# Sequence variants of a minibinder against a DUF3224 domain-containing protein

The target is a DUF3224 domain-containing protein.

Target sequence: MTTHAKGTLDVTDWVESLIAETDGQAKQATAHSQAAFSGDLEGNGRSDWLLTYPADGPAHFVGTQRFEGKVAGRAGSFVLHVRGTFDGAGAHVTWDVVPGSASGELAGLTGSGGYENADYTLDFSLA

Starting binder sequence: MRKRFDLPDEELTVPEMWGRVLEVMREAPGRYTFVLKKLSEDVYRLQVFDEDGEEVGIAIYYVRR

Backbone model:
């Protein structure tokens, strides 16, 4: 059975450092961030990112996000694999629960989804 | 000599703020660290630090809805 979760997330901290710069090449960076989740997920996410900034167009990033909190009242944690772009209209993200990463009352959680700016979805199943 | 960032304080929507932060990061001429922190519901602070950890820029963004 797959359950549809939705809500908003709010990035509260973002720390980014450039890791490489070579003339004529896209900039690369690492970042870490925190976000507060509201709605069907209630809790906090901590994330680590790798970003690429072409001269034009969106920034591209991949990363992980560790959620800690509640999903539909069940307390636990899990990790998302995240990929997306970031432009003047905001963030555009897809994510999947890392198999085997869930713990607590969320043990066995699987799912996928993403977010557009602040509006997230997660379609999940519990084992 | 460390280059200072001239970062004006601004009133922006949330998408506009992230766009501004993106452009600051894309245009930065060296190895800087950027720290964006939500200070309150409607206020964010961007700080820029050089490789030695010295603050070389700061902006306050006031978010309008």
């Amino acid at each position: 059975m797959t359950t549809h979760a939705k809500g908003t997330l709010d990035v509260t901290d973002w720390v980014e450092s450039l890791i490489a710069e070579t003339d004529g090449q896209a900039k690369q960076a690492t970042a870490h961030s925190q976000a507060a989740f509201s709605g069907d997920l209630e809790g906090n996410g901590r994330s680590d990112w790798l970003l690429t900034y072409p001269a034009d167009g969106p920034a591209h990033f991949v990363g992980t996000q560790r959620f800690e909190g509640k999903v539909a009242g069940r307390a636990g944690s899990f990790v998302l694999h995240v990929r997306g772009t970031f432009d003047g209209a905001g963030a555009h993200v897809t994510w999947d629960v890392v198999p085997g990463s869930a713990s607590g009352e969320l043990a066995g959680l699987t799912g996928s989804g993403g977010y557009e700016n602040a509006d997230y979805t997660l379609d999940f199943s519990l084992a | 000599m460390r280059k200072r960032f001239d970062l004006p304080d601004e009133e922006l929507t949330v998408p506009e703020m992230w766009g501004r932060v993106l452009e600051v990061m894309r245009e930065a001429p060296g190895r800087y660290t950027f720290v964006l922190k939500k200070l309150s519901e409607d206020v964010y602070r961007l700080q820029v630090f050089d490789e030695d950890g010295e603050e070389v820029g700061i902006a306050i963004y006031y978010v309008r809805r």

Every structure and outcome below reflects how a prediction model sees the interface, and none is a laboratory measurement.

## Trial 1: P15->L/L36->K

The binder mutations P15->L/L36->K score below the starting design, which serves as the first baseline. In the binder's first helix, L15 rests against target A89 and G90, where proline only grazed G88. In its second strand, K36 keeps the main-chain hydrogen bond with target W14. Binder W18, however, loses contact with target V11, and binder R26 trades its backbone bond to target K27 for contact with A55. These losses may outweigh the new packing.

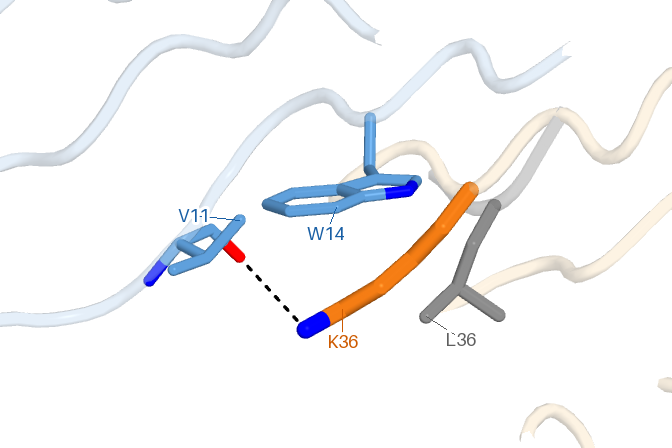
L36->K beside target V11 and W14, with the old side chain in gray, the new one in orange and target residues in blue. Dashes in these pictures mark polar contacts in a single prediction; the text goes by what most predictions agree on, which may be fewer bonds.

## Trial 2: R26->E/A28->M

R26->E/A28->M scores about level with the baseline and is not retained. Binder R26, in the helix, and A28, in the following loop, both bond to target K27 through their backbones, and the arginine also reaches the backbone of target G57. Their replacements make none of these bonds, and packing by binder L22 and M25 thins. The lost contacts therefore seem dispensable in the starting design.

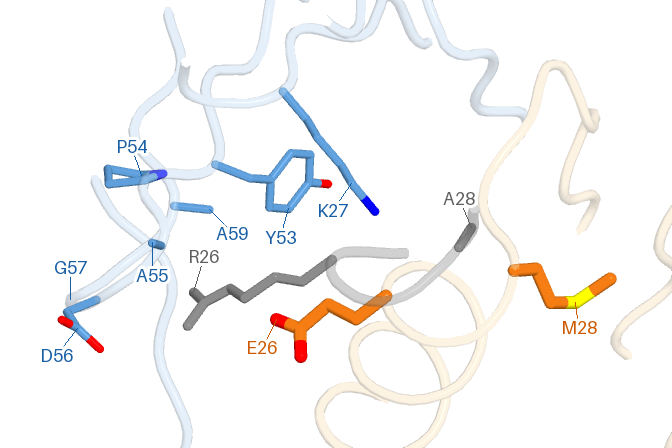
R26->E/A28->M with target K27, Y53, the P54 to G57 loop and A59.

## Trial 3: A28->H/K38->D

With A28->H/K38->D, the design scores far below the baseline. Binder H28 preserves the backbone bond to target K27. In the second strand, D38 still pairs with target T12 but loses the lysine's salt bridge to target D10. Binder W18, L22 and M25 also lose packing, despite some new contacts elsewhere. Repulsion between the two aspartates is a plausible cause, although the histidine may contribute.

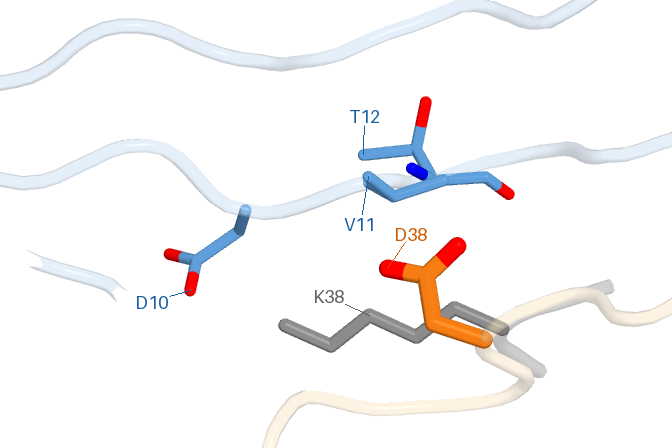
K38->D next to target D10, V11 and T12.

## Trial 4: M25->S/R31->I

M25->S/R31->I scores on a par with the baseline, which stays in place. Binder M25 lies against target E16 and Y53, whereas serine hydrogen-bonds to E16 and still meets Y53. At binder position 31, isoleucine exchanges the arginine's bond to the backbone of target I19 for contact with A20. One site becomes more polar and the other less so, with no evident net effect.

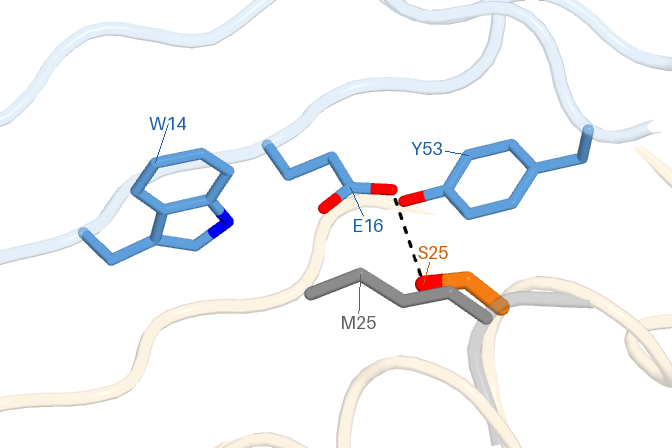
M25->S among target W14, E16 and Y53.

## Trial 5: R26->S/K37->Q

The R26->S/K37->Q variant scores about the same as the baseline and is set aside. Binder S26 loses the bond to target G57, as expected of a short side chain, but keeps its backbone bond to K27 and meets Y53, which binder M25 releases. Binder position 37 hardly reaches the target with either residue. Again, the starting design appears to manage without the arginine.

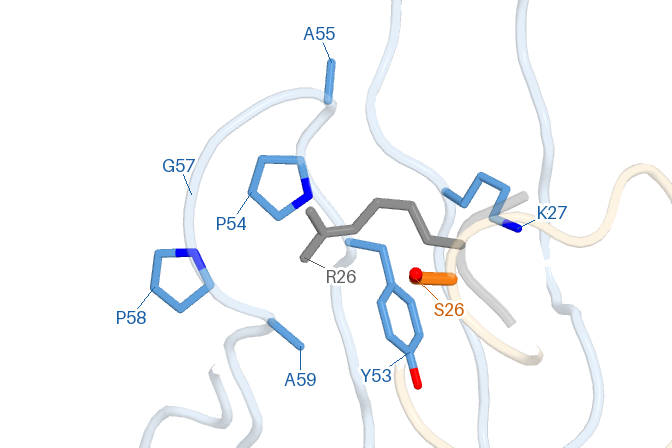
R26->S near target K27, Y53, P54, A55 and G57.

## Trial 6: L22->Y/K38->F

L22->Y/K38->F scores above the baseline, and both mutations are carried forward. In the binder helix, Y22 keeps the leucine's contacts with target Y53, F86 and D87, extends to A59 and G88, and hydrogen-bonds to the A59 backbone. Tyrosine suits such a site, offering a ring to aromatic neighbours and a hydroxyl to exposed main chain.

Binder F38 stays paired with target T12, but the salt bridge to target D10 disappears, as does the bond from binder Y44 to that aspartate. The contacts suggest Y22 as the source of the gain, though neither mutation is tested alone.

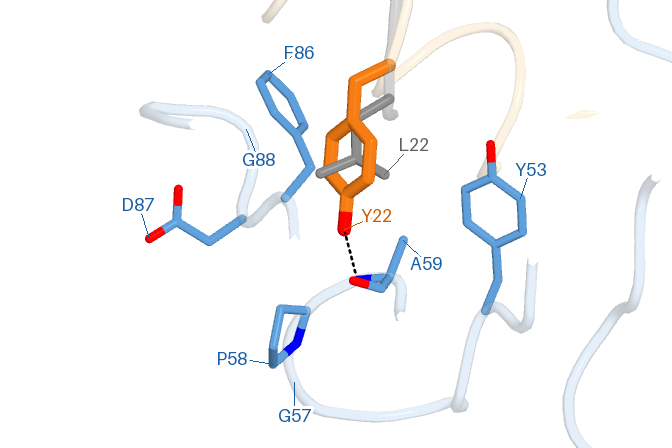
L22->Y with target Y53, A59, F86, D87 and G88.

## Trial 7: Y22->H/R26->L

Y22->H/R26->L scores far below the new baseline. The smaller histidine still meets target Y53 and F86 but no longer reaches A59, D87 or G88. Binder R26, which in this baseline bonds to target K27 and the backbone of P54, A55 and G57, gives way to a leucine that only leans on Y53. Stripping the hydrogen bonds from both helix positions probably accounts for the drop.

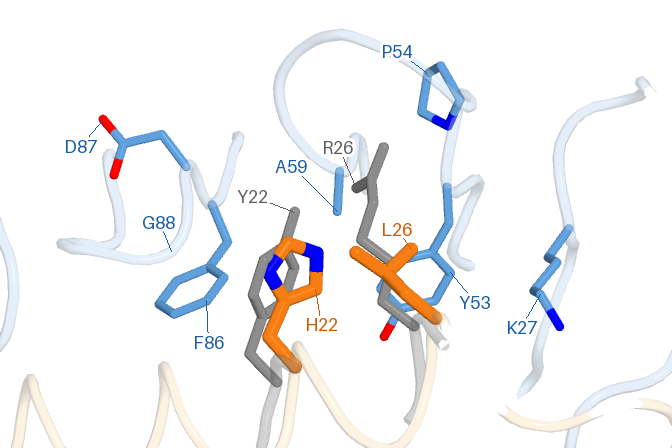
Y22->H/R26->L facing target K27, Y53, P54, A59 and F86 to G88.

## Trial 8: R26->Q/Y44->K

The pair R26->Q/Y44->K also scores far below the baseline. Binder Q26 retains bonds to target K27, P54 and A55 but loses G57 and the packing against Y53. Binder Y22 picks up a bond to target G57 while leaving G88, and K44, in the binder's third strand, forms a salt bridge with target D10. This mix of gains and losses does not readily explain so large a fall.

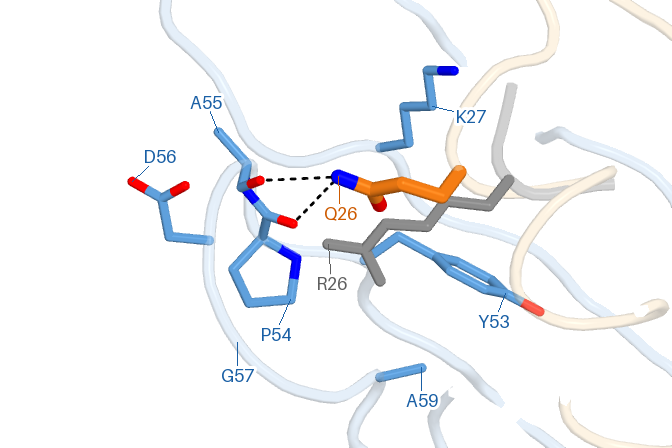
R26->Q alongside target K27, Y53 and P54 to G57.

## Trial 9: R26->K/L36->Y

With R26->K/L36->Y, the binder scores far below the baseline. K26 preserves the positive charge and the bonds to target K27, A55 and G57, but loses P54 and Y53. Binder Y36 keeps its strand pairing and adds packing against target V11, D13 and W14. Lysine may be a poor substitute for arginine's broad, flat hydrogen-bonding group, or tyrosine may crowd the strand junction. The contacts do not settle which.

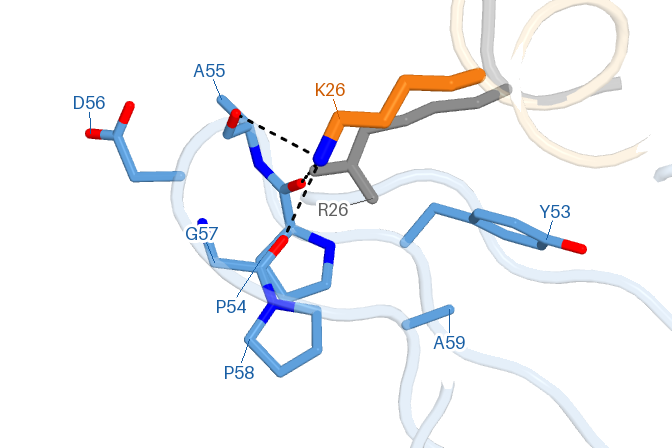
R26->K against target Y53 and the P54 to P58 loop.

## Trial 10: G30->V/R31->G

G30->V/R31->G scores above the baseline and replaces it. Where glycine in the binder loop only brushed the target, V30 lies against target I19, A20 and E21. Binder G31 gives up the arginine's bond to target I19 and pairs main chain to main chain with L18. Binder M25 also regains target Y53, and binder F34 gains packing on target E16. Glycine's flexibility may let the strand pairing extend while valine covers the adjoining surface.

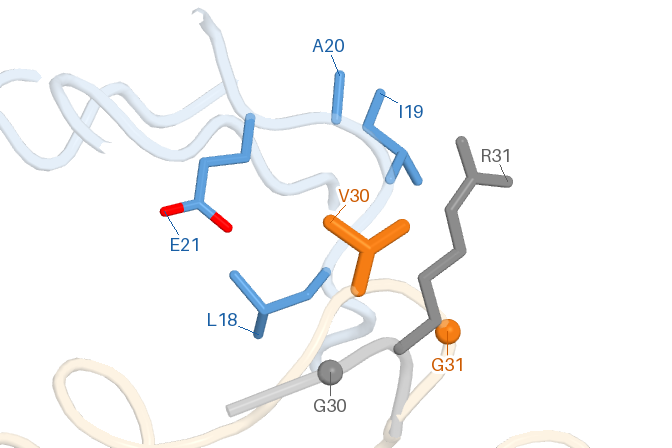
G30->V/R31->G along target L18, I19, A20 and E21.

## Trial 11: V30->F/F34->W

Against the updated baseline, V30->F/F34->W scores far below. Binder F30 touches target I19 and A20 but not E21, and the main-chain bond between binder G31 and target L18 is lost. Binder W34 meets the same target residues as phenylalanine did, W14 and E16. The added bulk finds no new partners and may pry open the end of the paired strands.

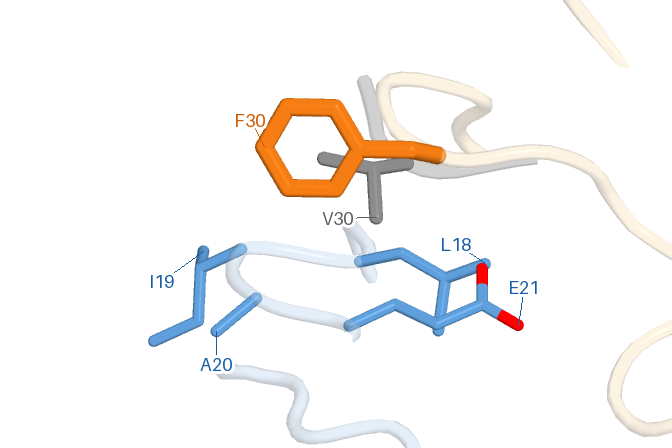
V30->F beside target L18 to E21.

## Trial 12: P29->I/F34->K

P29->I/F34->K scores far below the baseline. Binder position 29 remains at the fringe of the interface. K34 holds the main-chain bond with target E16 but loses the ring's packing on W14 and E16, while binder R26 and V30 let go of target K27 and I19, respectively. A charge may be poorly accommodated beside target W14, or removing proline may loosen the binder loop.

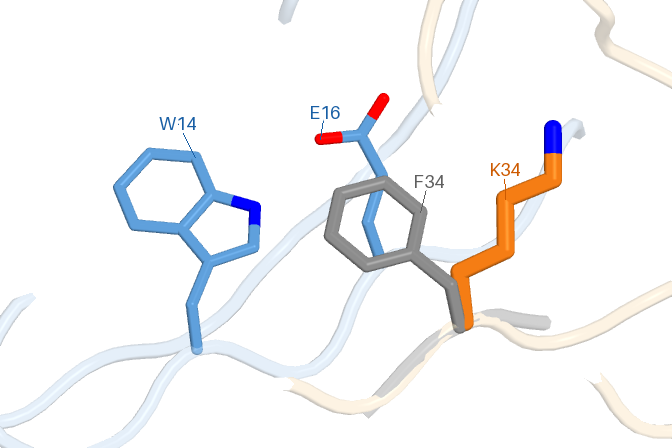
F34->K near target W14 and E16.

## Trial 13: Y22->M/Y32->K

The Y22->M/Y32->K variant scores far below the baseline. Methionine keeps target Y53 and F86 but loses D87, G88 and the tyrosine's hydrogen bond, which in this baseline goes to the backbone of target G57. Binder K32 pairs with target L18 as before. The resemblance to trial 7 supports a role for tyrosine's reach and hydroxyl at position 22, although losing Y32 could also affect the binder's own fold.

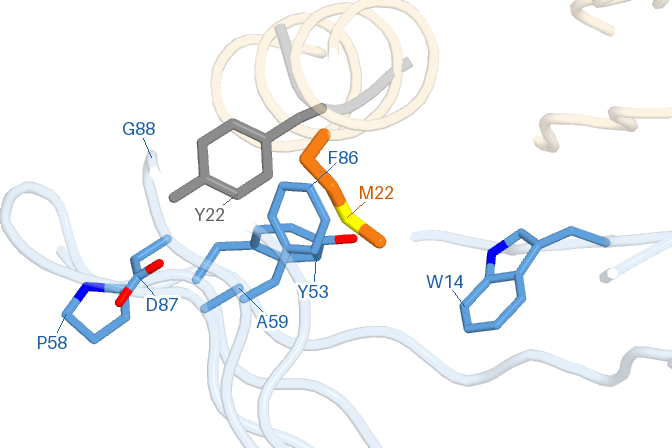
Y22->M among target Y53, A59, F86, D87 and G88.

## Trial 14: R26->S/F34->Y

R26->S/F34->Y scores below the baseline. Binder Y34 adds hydrogen bonds to target W14 and E16, while S26 loses those to the backbone of target P54 and G57. Because the same serine is tolerated in trial 5, either the arginine matters more in this later background or the new hydroxyl costs more to bury than its bonds return.

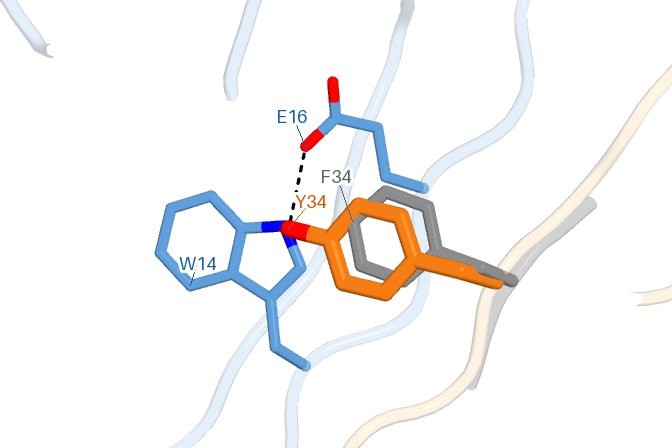
F34->Y with target W14 and E16.

## Trial 15: A28->T/Y32->W

With A28->T/Y32->W, the design scores below the baseline. Binder T28 keeps the backbone bond to target K27 and adds contact with L18, and binder W32 preserves the main-chain pairing with that leucine. No contact is lost, so the interface offers no clear explanation.

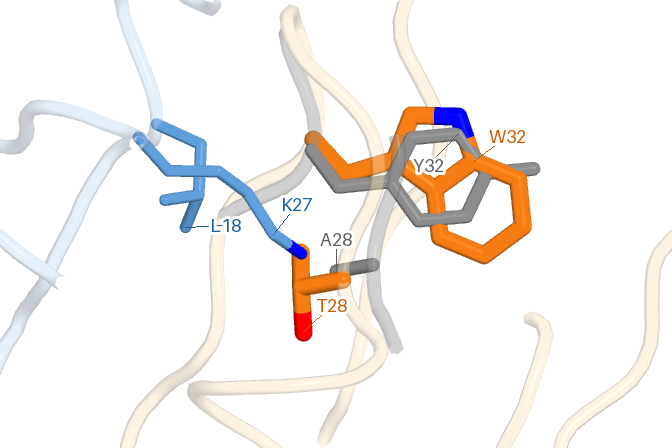
A28->T/Y32->W near target L18 and K27.

## Trial 16: A28->K/R65->M

A28->K/R65->M likewise scores below the baseline. Binder K28 gains a salt bridge to target E16 and contact with L18, whereas methionine at the binder's C terminus loses the arginine's salt bridge to target D10. Binder Y22 gains hydrogen bonds, but V30 and F34 lose packing on target E21 and E16, respectively. The new polar contacts apparently do not repay these losses.

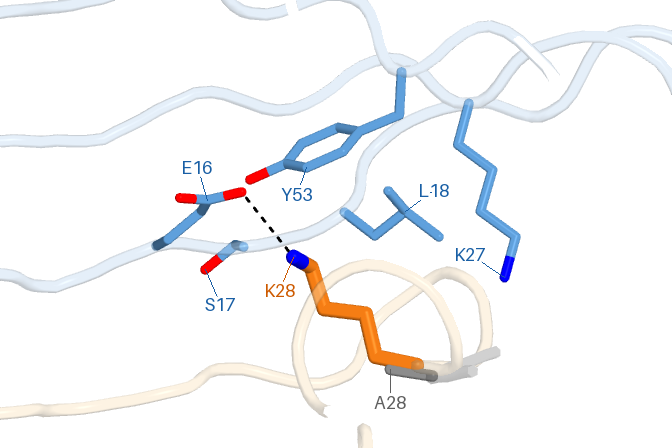
A28->K among target E16, L18, K27 and Y53.

## Trial 17: W18->F/T33->V

The combination W18->F/T33->V scores below the baseline. Binder W18 spans target V11, W14 and F86, and the smaller phenylalanine no longer reaches W14. Binder V33 resembles threonine in shape but lacks its hydroxyl, so a hydrogen bond to target S17 becomes a simple packing contact. Either loss could explain the decline.

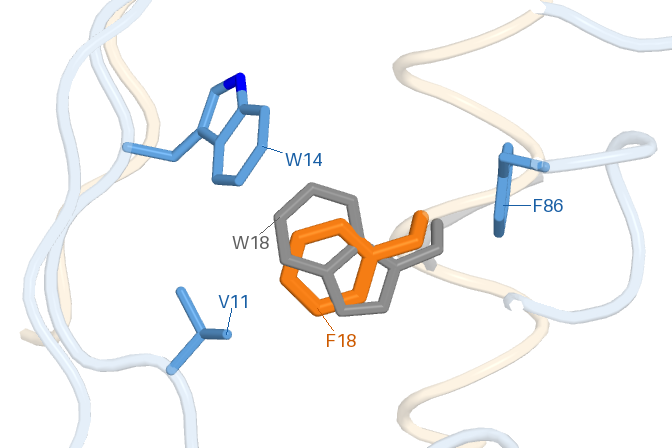
W18->F facing target V11, W14 and F86.

## Trial 18: A28->L/F34->A

A28->L/F34->A scores above the baseline, and both mutations are kept. Binder L28 loses the backbone bond to target K27 and only skims E16, L18, E21 and K27. Binder A34 still pairs with target E16 but gives up the ring's packing. Elsewhere, binder Y22 bonds to the backbone of target A59, and binder V30 shifts from target I19 to L18. The direct contacts do not explain the gain, though a larger residue at 28 and a smaller one at 34 may together let the binder settle more comfortably.

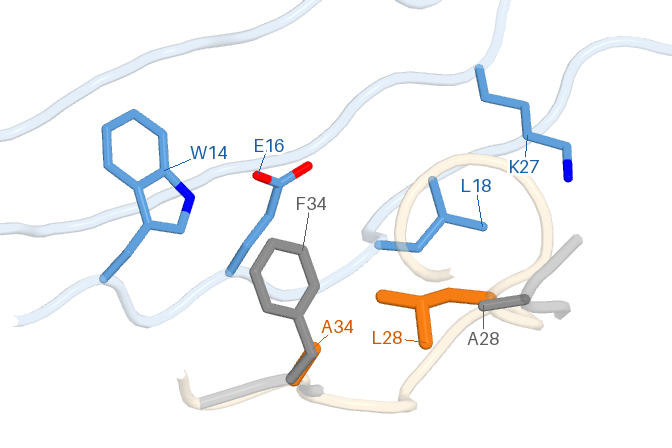
A28->L/F34->A with target W14, E16, L18 and K27.

## The final design

The best design of the series carries L22->Y/A28->L/G30->V/R31->G/F34->A/K38->F. It scores far above the starting design, and its interface is predicted with confidence.

Final binder sequence: MRKRFDLPDEELTVPEMWGRVYEVMRELPVGYTAVLKFLSEDVYRLQVFDEDGEEVGIAIYYVRR

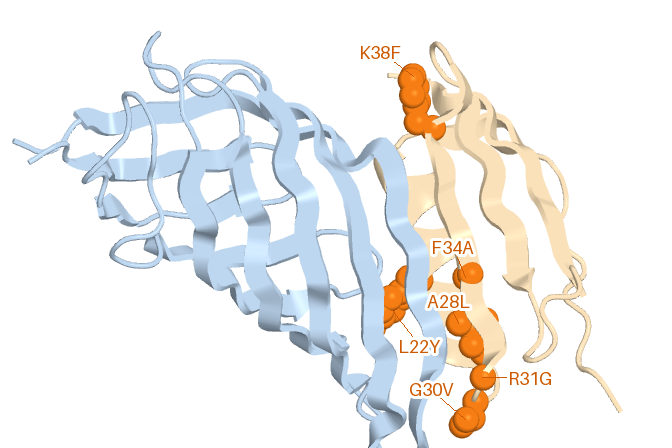
The whole final complex, with the target in pale blue, the binder in pale orange and side chains that differ from the start as orange spheres.

## What this target wants from a binder

The predictions favor a binder strand paired along target T12 to L18, held by the main chain of binder G31, Y32, A34, L36 and F38. Binder T33 adds a hydrogen bond to target S17, and binder V35 covers target V15. At the entrance to the strand, the preferred arrangement is a compact hydrophobic residue at 30 followed by glycine. Position 34 needs no ring, at least when alanine is accompanied by leucine at 28.

They also favor a helix that covers the target's aromatic residues. Binder W18 supplies a large ring across target V11, W14 and F86, and binder Y22 packs against target Y53 and F86 while bonding to nearby backbone. Binder M25 lies on target E16 and Y53, although serine is tolerated there in the starting background. Binder R26 donates hydrogen bonds to the target's P54 to G57 loop. It is replaceable at first, but every variant lacking it scores below the baseline once Y22 and F38 are present.

The predictions disfavor variants with an acidic residue at binder position 38 near target D10, smaller side chains in place of W18 or Y22, a bulky ring at 30, or tryptophan, tyrosine or lysine at 34. Variants replacing binder Y32 or L36 also fare poorly. Since all mutations come in pairs, these assignments remain inferences. Added salt bridges and hydrogen bonds do not reliably help, and the favored designs combine intact strand pairing with well-fitted helix packing.